The target is a MoaD/ThiS family protein from Flavobacterium.

Target sequence: MQIKIKYFGQLTDITHKEEEIIFIDKDKITCIELIDNLLLKYKGLEEILFKIAINKKLQNKNYIINQEDEIALLPPFAGG

Starting minibinder: PSPLERRLAVRGMFRFLRSVERRIERYSLSDPEIVIAYLEMFVAEYGSTPEVEEMLRRLRAVAERKQ

Predicted structure:
Amino acid sequence: MQIKIKYFGQLTDITHKEEEIIFIDKDKITCIELIDNLLLKYKGLEEILFKIAINKKLQNKNYIINQEDEIALLPPFAGG
Amino acid sequence: PSPLERRLAVRGMFRFLRSVERRIERYSLSDPEIVIAYLEMFVAEYGSTPEVEEMLRRLRAVAERKQ
Repeated sequence: MQIKIKYFGQLTDITHKEEEIIFIDKDKITCIELIDNLLLKYKGLEEILFKIAINKKLQNKNYIINQEDEIALLPPFAGG
Repeated sequence: PSPLERRLAVRGMFRFLRSVERRIERYSLSDPEIVIAYLEMFVAEYGSTPEVEEMLRRLRAVAERKQ
């Protein structure tokens, strides 16, 4: 499946991009699985408690992602 | 949250709002509802600011035009 991910705020300092398309060799993945993939790709990302939004809603980590879902990573509110 | 925690969160929010503005200027914000939800969570936790209120107004208008 192909997943389009958008990065907001300070997250672009880590990814160096505002969006990308990621290829996953599965028909469905959970938010946790996507996060694990991103943490392997971007070293600095693990230090940030970012939020994830899917299809215009902030979703919990058990949400199952589909091919046409729109995904955004959003920065935490406070630096703690 | 403490006054210090709120002040830091407001400072971080300013940086976030700039990234949203750049997307709007480039016509690359396809889903304003995500940003609306994020800003509403911020307001619920830390209270609003004039900058957040103005961005919410802009984004709500954008979302209504898409329909």

All structures and outcomes here are computed predictions, and none has been checked by experiment.

Would R to H at position 15, Y to S at position 46 and K to W at position 66 be a step backward for this binder? Yes, predicted binding worsens. Binder R15 starts with a salt bridge to target D13, Y46 rests against target F77, and K66 sits near the like-charged target K56. Losing the first two interactions may outweigh any relief from repulsion, but the variant cannot be placed reliably. The starting sequence remains the working design.

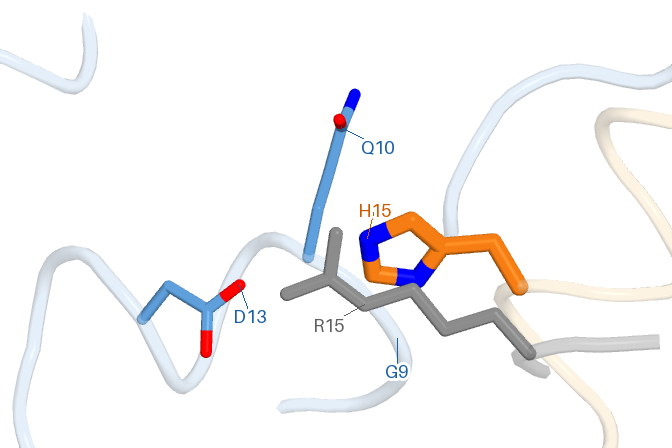
R to H at position 15, with the old side chain gray, the new one orange and target G9, Q10 and D13 blue. Throughout, dashed lines are the polar contacts of just the one model drawn; the text follows the consensus of the predictions, so the two can differ.

After R to L at position 15, R to K at position 26 and Y to F at position 38, does the binder bind more or less avidly? Less avidly, the prediction suggests, and its pose is uncertain. Leucine cannot bridge to target D13, while lysine might preserve binder R26's pairing with target E18. Phenylalanine lacks the hydroxyl that presumably bonds binder Y38 to the backbone of target P75.

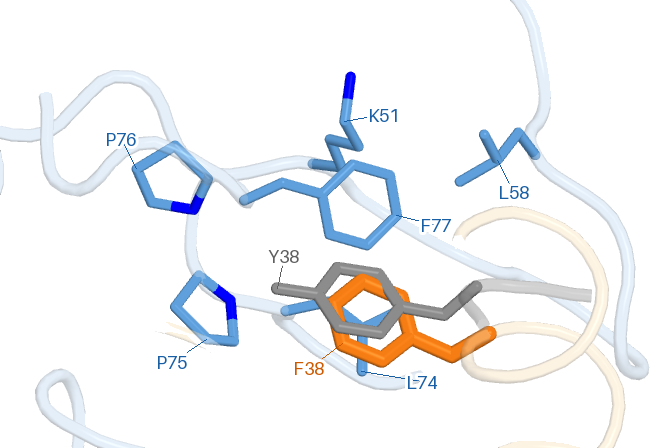
Y to F at position 38, beside target K51, L74, P75 and F77.

Is the combination of V to A at position 35, M to Q at position 41 and E to D at position 54 an upgrade? No, more of a predicted sidegrade, so it is not kept. Binder A35 no longer reaches target F8, and Q41 keeps target F77 but lets go of L58. Position 54 stays off the interface. A new salt bridge from binder R22 to target E18 may help offset the lost packing.

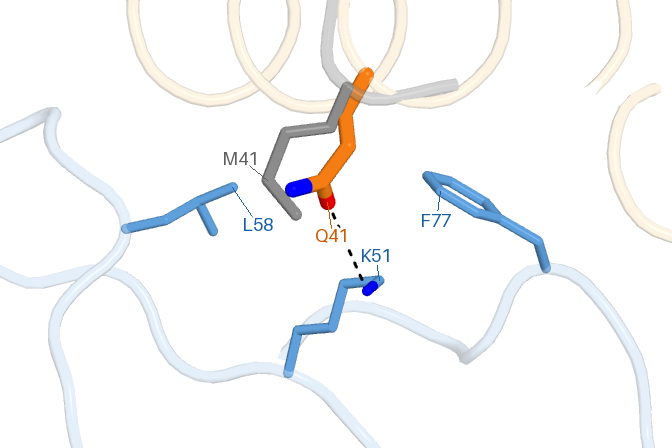
M to Q at position 41, with target K51, L58 and F77.

With F to W at position 16, D to E at position 31 and M to L at position 41, does the binder hold on as well as before? No, it is predicted to hold on less well, and no dependable pose emerges. Binder F16 fits among target F8, L74 and P75, where tryptophan may be too bulky. The other replacements preserve charge or hydrophobicity, though their new shapes could matter too.

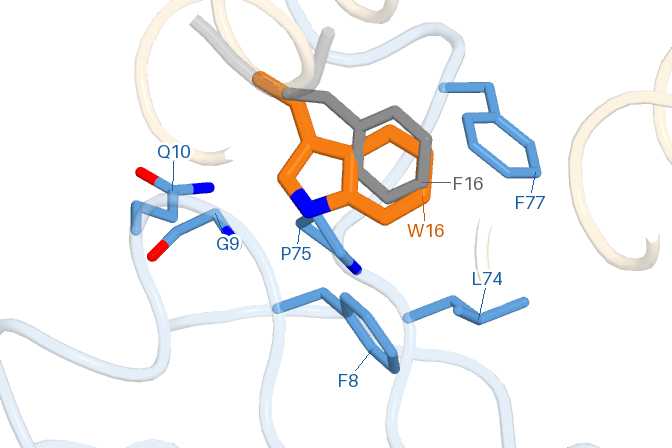
F to W at position 16, among target F8, L74 and P75.

Could D to Q at position 31, E to W at position 33 and A to I at position 37 weaken the interaction? Unlikely; it is expected to stay similar. The binder trades salt bridges to target K6 and K56 for packing, with W33 against target A53 and K56, and I37 against target K57, L58 and L74. The pose shifts, moving binder F16 from its original partners to target F77. Gains and losses seem to cancel, and the working design stands.

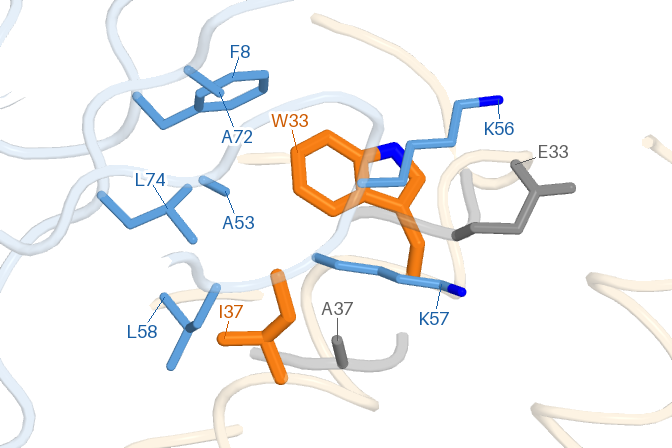
E to W at position 33 and A to I at position 37, with target A53, K56, K57, L58 and L74.

Would R to N at position 15, M to E at position 41 and F to E at position 42 set the binder back? Yes, computed binding worsens, with no trustworthy pose to inspect. Binder M41 and F42 both lie against target F77, and two negative charges are probably poor company for that nonpolar ring. Asparagine also removes the charge that pairs with target D13.

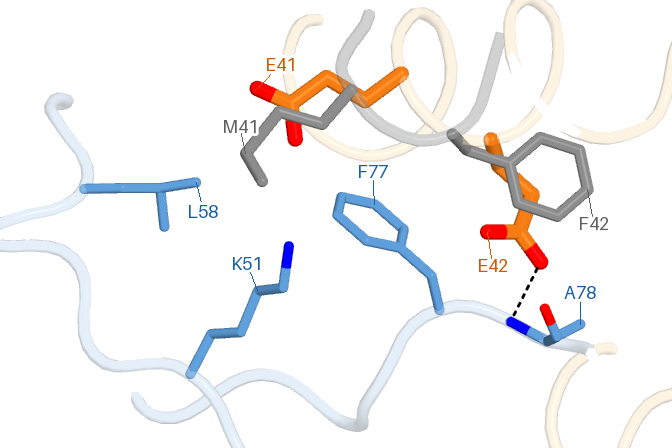
M to E at position 41 and F to E at position 42, near target L58 and F77.

After G to N at position 12, R to A at position 22 and M to Q at position 41, is binding more or less avid? Far more avid, by prediction, and this becomes the working design. Where glycine makes no lasting contact, binder N12 hydrogen-bonds to the backbone of target F77. Binder A22 gives up only a glancing contact with target E18, to which binder R23 now forms a salt bridge. Binder Q41 again keeps target F77 and loses L58. The new backbone bond is a plausible contributor, but no replacement is tested alone.

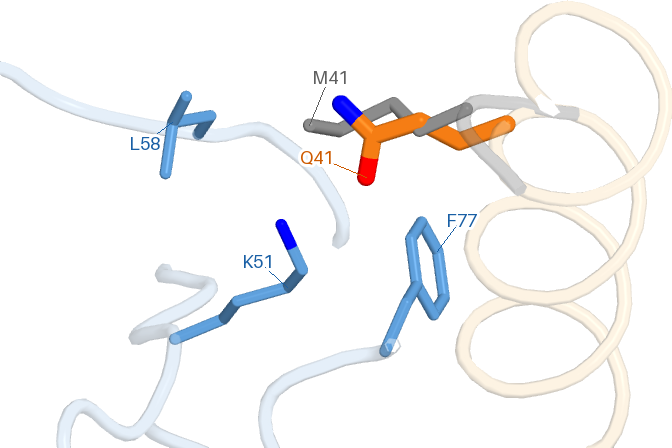
M to Q at position 41, alongside target K51, L58 and F77.

Do A to L at position 9, V to L at position 10 and Q to M at position 41 make an upgrade? No, a predicted downgrade. Binder L9 touches target A78 as well as F77, M41 recovers target L58, and position 10 stays out of contact. These added contacts do not explain the decline.

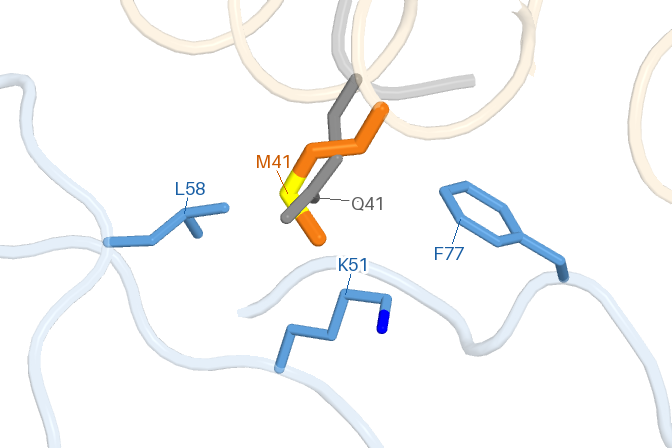
Q to M at position 41, with target K51, L58 and F77.

Given A to W at position 9, N to H at position 12 and Y to V at position 46, does the binder keep its hold? No, its modelled hold is far weaker. Binder W9 adds bonds to the backbone of target P76 and F77, and V46 still touches target F77. However, H12 turns to target Q10, and binder M13 loses target F77. The original fit around that ring may be worth more than what tryptophan adds.

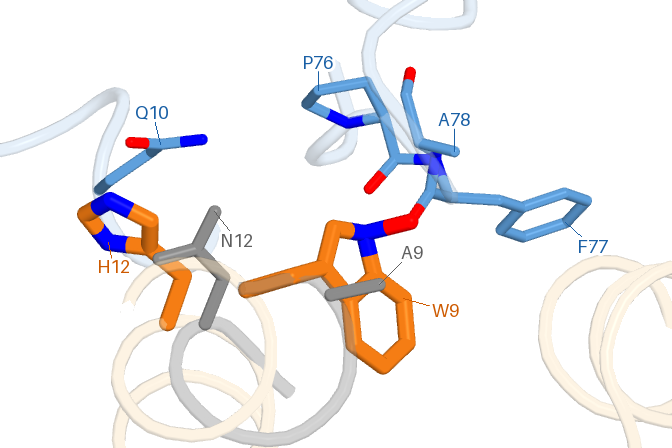
A to W at position 9 and N to H at position 12, with the old binder laid onto the new pose near target Q10, P76, F77 and A78.

Could E to W at position 33, F to I at position 42 and Y to F at position 46 weaken the interaction? Yes, it is predicted to weaken greatly. Tryptophan cannot keep binder E33's salt bridge to target K56, and the other replacements reshape the surface that meets target F77. Since W33 also appears in a neutral trial, suspicion leans toward positions 42 and 46, though there is no reliable pose to check.

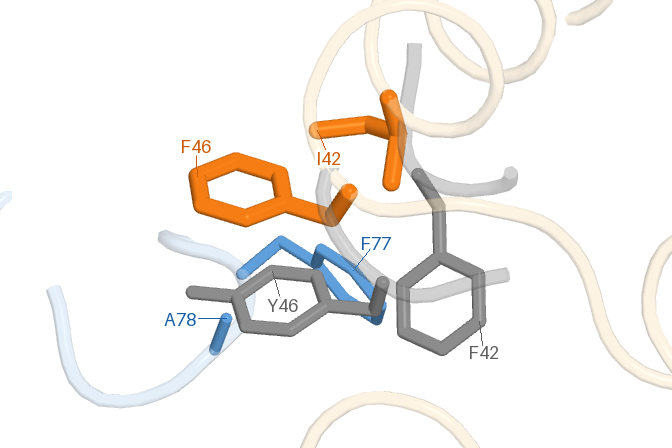
Y to F at position 46 and F to I at position 42, beside target F77 and A78.

Would R to K at position 15, V to L at position 35 and F to I at position 42 be a step backward? Yes, a large one in predicted binding. Each new side chain keeps its predecessor's target partner: D13, F8 and F77, respectively. Elsewhere, though, binder A9 and N12 lose target F77, and binder I34 loses target L74. Conservative replacements can apparently disturb the fit some distance away.

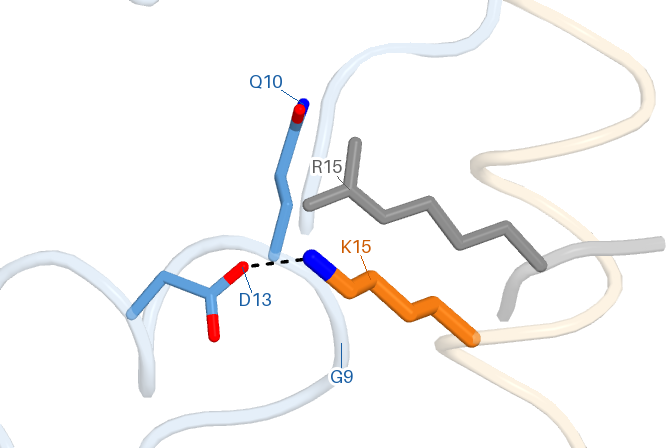
R to K at position 15, with target G9, Q10 and D13.

After S to D at position 28, D to S at position 31 and P to L at position 32, does the binder bind more or less avidly? Much more avidly, the prediction says, and all three enter the working design. In the binder's loop, position 28 exchanges a hydrogen bond to target E18 for a salt bridge to target K6. Binder S31 hydrogen-bonds to that lysine and touches target F8, without aspartate's repulsion from target E70. Relocating the negative charge plausibly helps. Binder L32 makes no steady contact, though removing proline could alter the second helix.

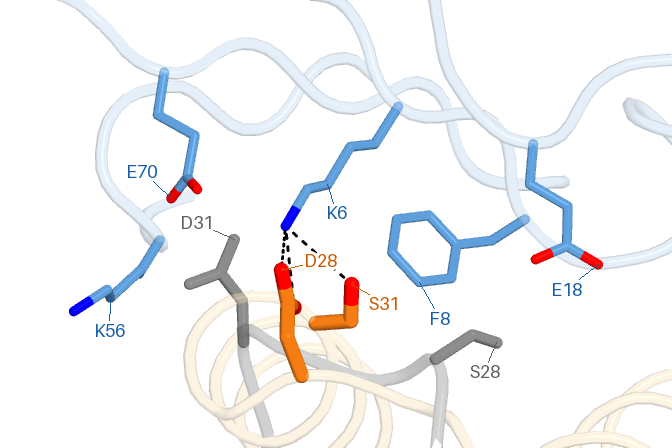
D to S at position 31 and S to D at position 28, with target K6, F8, E18 and E70.

Are S to N at position 30, S to D at position 31 and V to I at position 35 an upgrade? No, they are computed to be a downgrade. Binder N30 keeps the hydrogen bond to target E70 but loses the one to K6, while I35 still meets target F8. Binder D31 regains its salt bridge to target K6, but an acid may be unwelcome so near binder D28 and target E70.

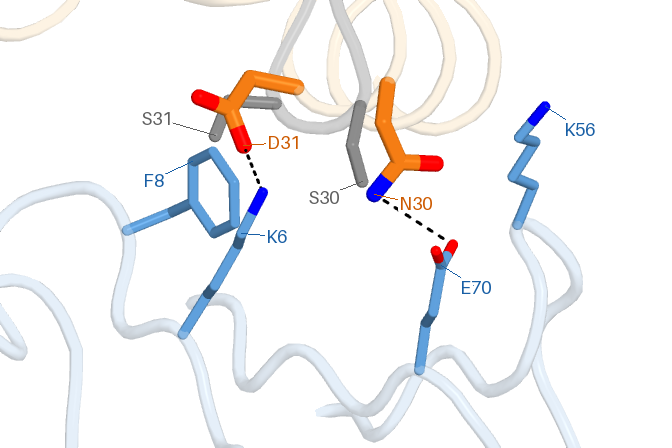
S to D at position 31 and S to N at position 30, near target K6, F8 and E70.

With R to L at position 23, V to P at position 35 and Q to V at position 41, does the binder hold on as well as before? No, far less well in the prediction. Binder L23 touches target K6 and F8 but forfeits the salt bridge to target E18. Binder V41 retains target F77 but misses L58, which Q41 reaches in the working design. Proline loses contact with target F8 and probably strains the second helix.

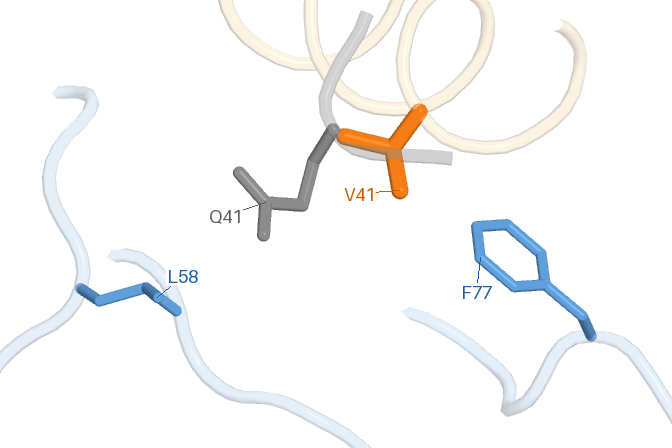
Q to V at position 41, beside target L58 and F77.

Could M to Y at position 13, I to Y at position 34 and Y to W at position 46 weaken the interaction? Yes, the expected weakening is large. Binder Y34 gains hydrogen bonds to target K56 and E70 but drops L74, and W46 adds target A78. Meanwhile binder positions 9, 12 and 13 all lose target F77. The larger rings may pry the first helix away from that residue.

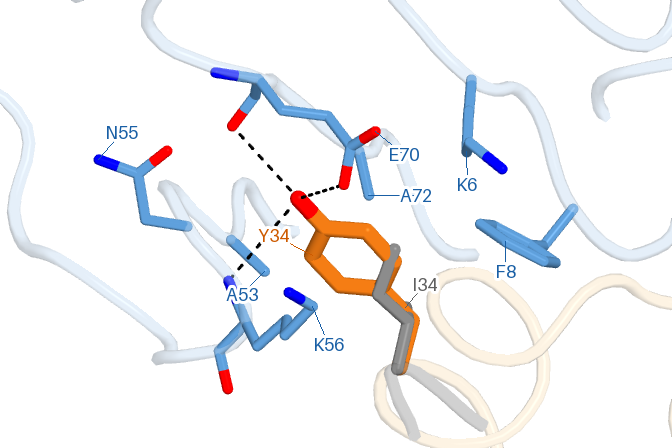
I to Y at position 34, among target K6, F8, K56, E70 and A72.

Would R to I at position 15, Y to V at position 38 and E to F at position 45 set the design back? Yes, modelled binding worsens sharply. Binder I15 loses target Q10, and F45 meets target G79 instead of F77. Binder V38 retains target L74 and F77, but neither touches P75 nor bonds to its backbone. Binder N12's backbone bond to the target also disappears, so this stretch is probably less well anchored.

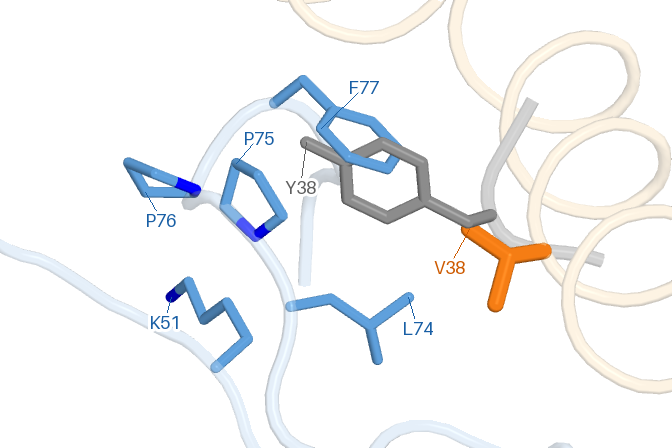
Y to V at position 38, with target L74, P75 and F77.

After F to M at position 16, D to S at position 28 and F to E at position 42, is binding more or less avid? Far less avid, by prediction, with no convincing bound arrangement. The replacements remove a ring that rests on target F8, G9 and P75, take away the charge paired with target K6, and put an acid where target F77 would sit. Any of these could contribute.

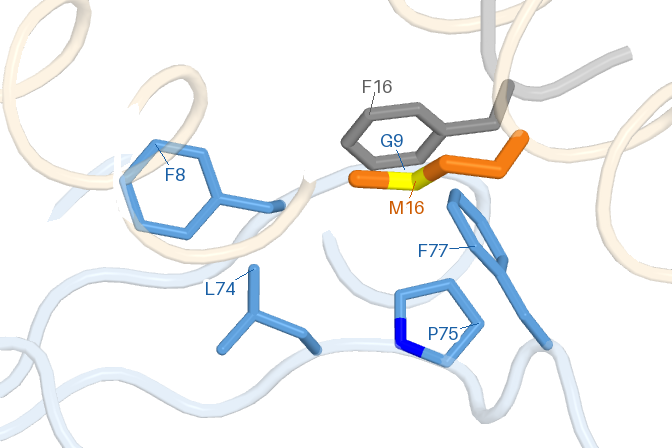
F to M at position 16, near target F8, G9 and P75.

The best design overall comes from the twelfth trial. It carries N12, A22, D28, S31, L32 and Q41, and is predicted to bind far better than the start.

Final sequence: PSPLERRLAVRNMFRFLRSVEARIERYDLSSLEIVIAYLEQFVAEYGSTPEVEEMLRRLRAVAERKQ

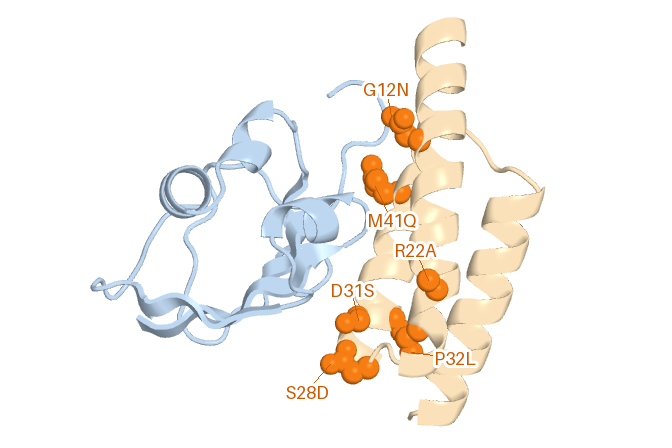
The whole final complex, with the target pale blue, the binder pale orange and side chains that differ from the start as orange spheres.

What, then, does this target want from a binder? The predictions favor a close fit around two target rings. Target F77 is surrounded by binder A9, M13, Y38, Q41, F42, E45 and Y46, and target F8 by binder F16, Y27, S31, I34 and V35. That suggests keeping aromatic residues at 16, 38, 42 and 46, a small one at 9, and moderately sized hydrophobic ones at 13, 34 and 35.

The predictions also favor well-placed polar groups: binder N12 and Y38 bonding to the target backbone, an acid at 28 and serines at 30 and 31 facing target K6, and arginines at 15, 23 and 26 near target Q10 and E18. They disfavor combinations that put an acid or isoleucine at 42, proline at 35, or extra bulk around target F77, even when new contacts appear. Because the replacements always come in groups, each of these preferences remains an inference.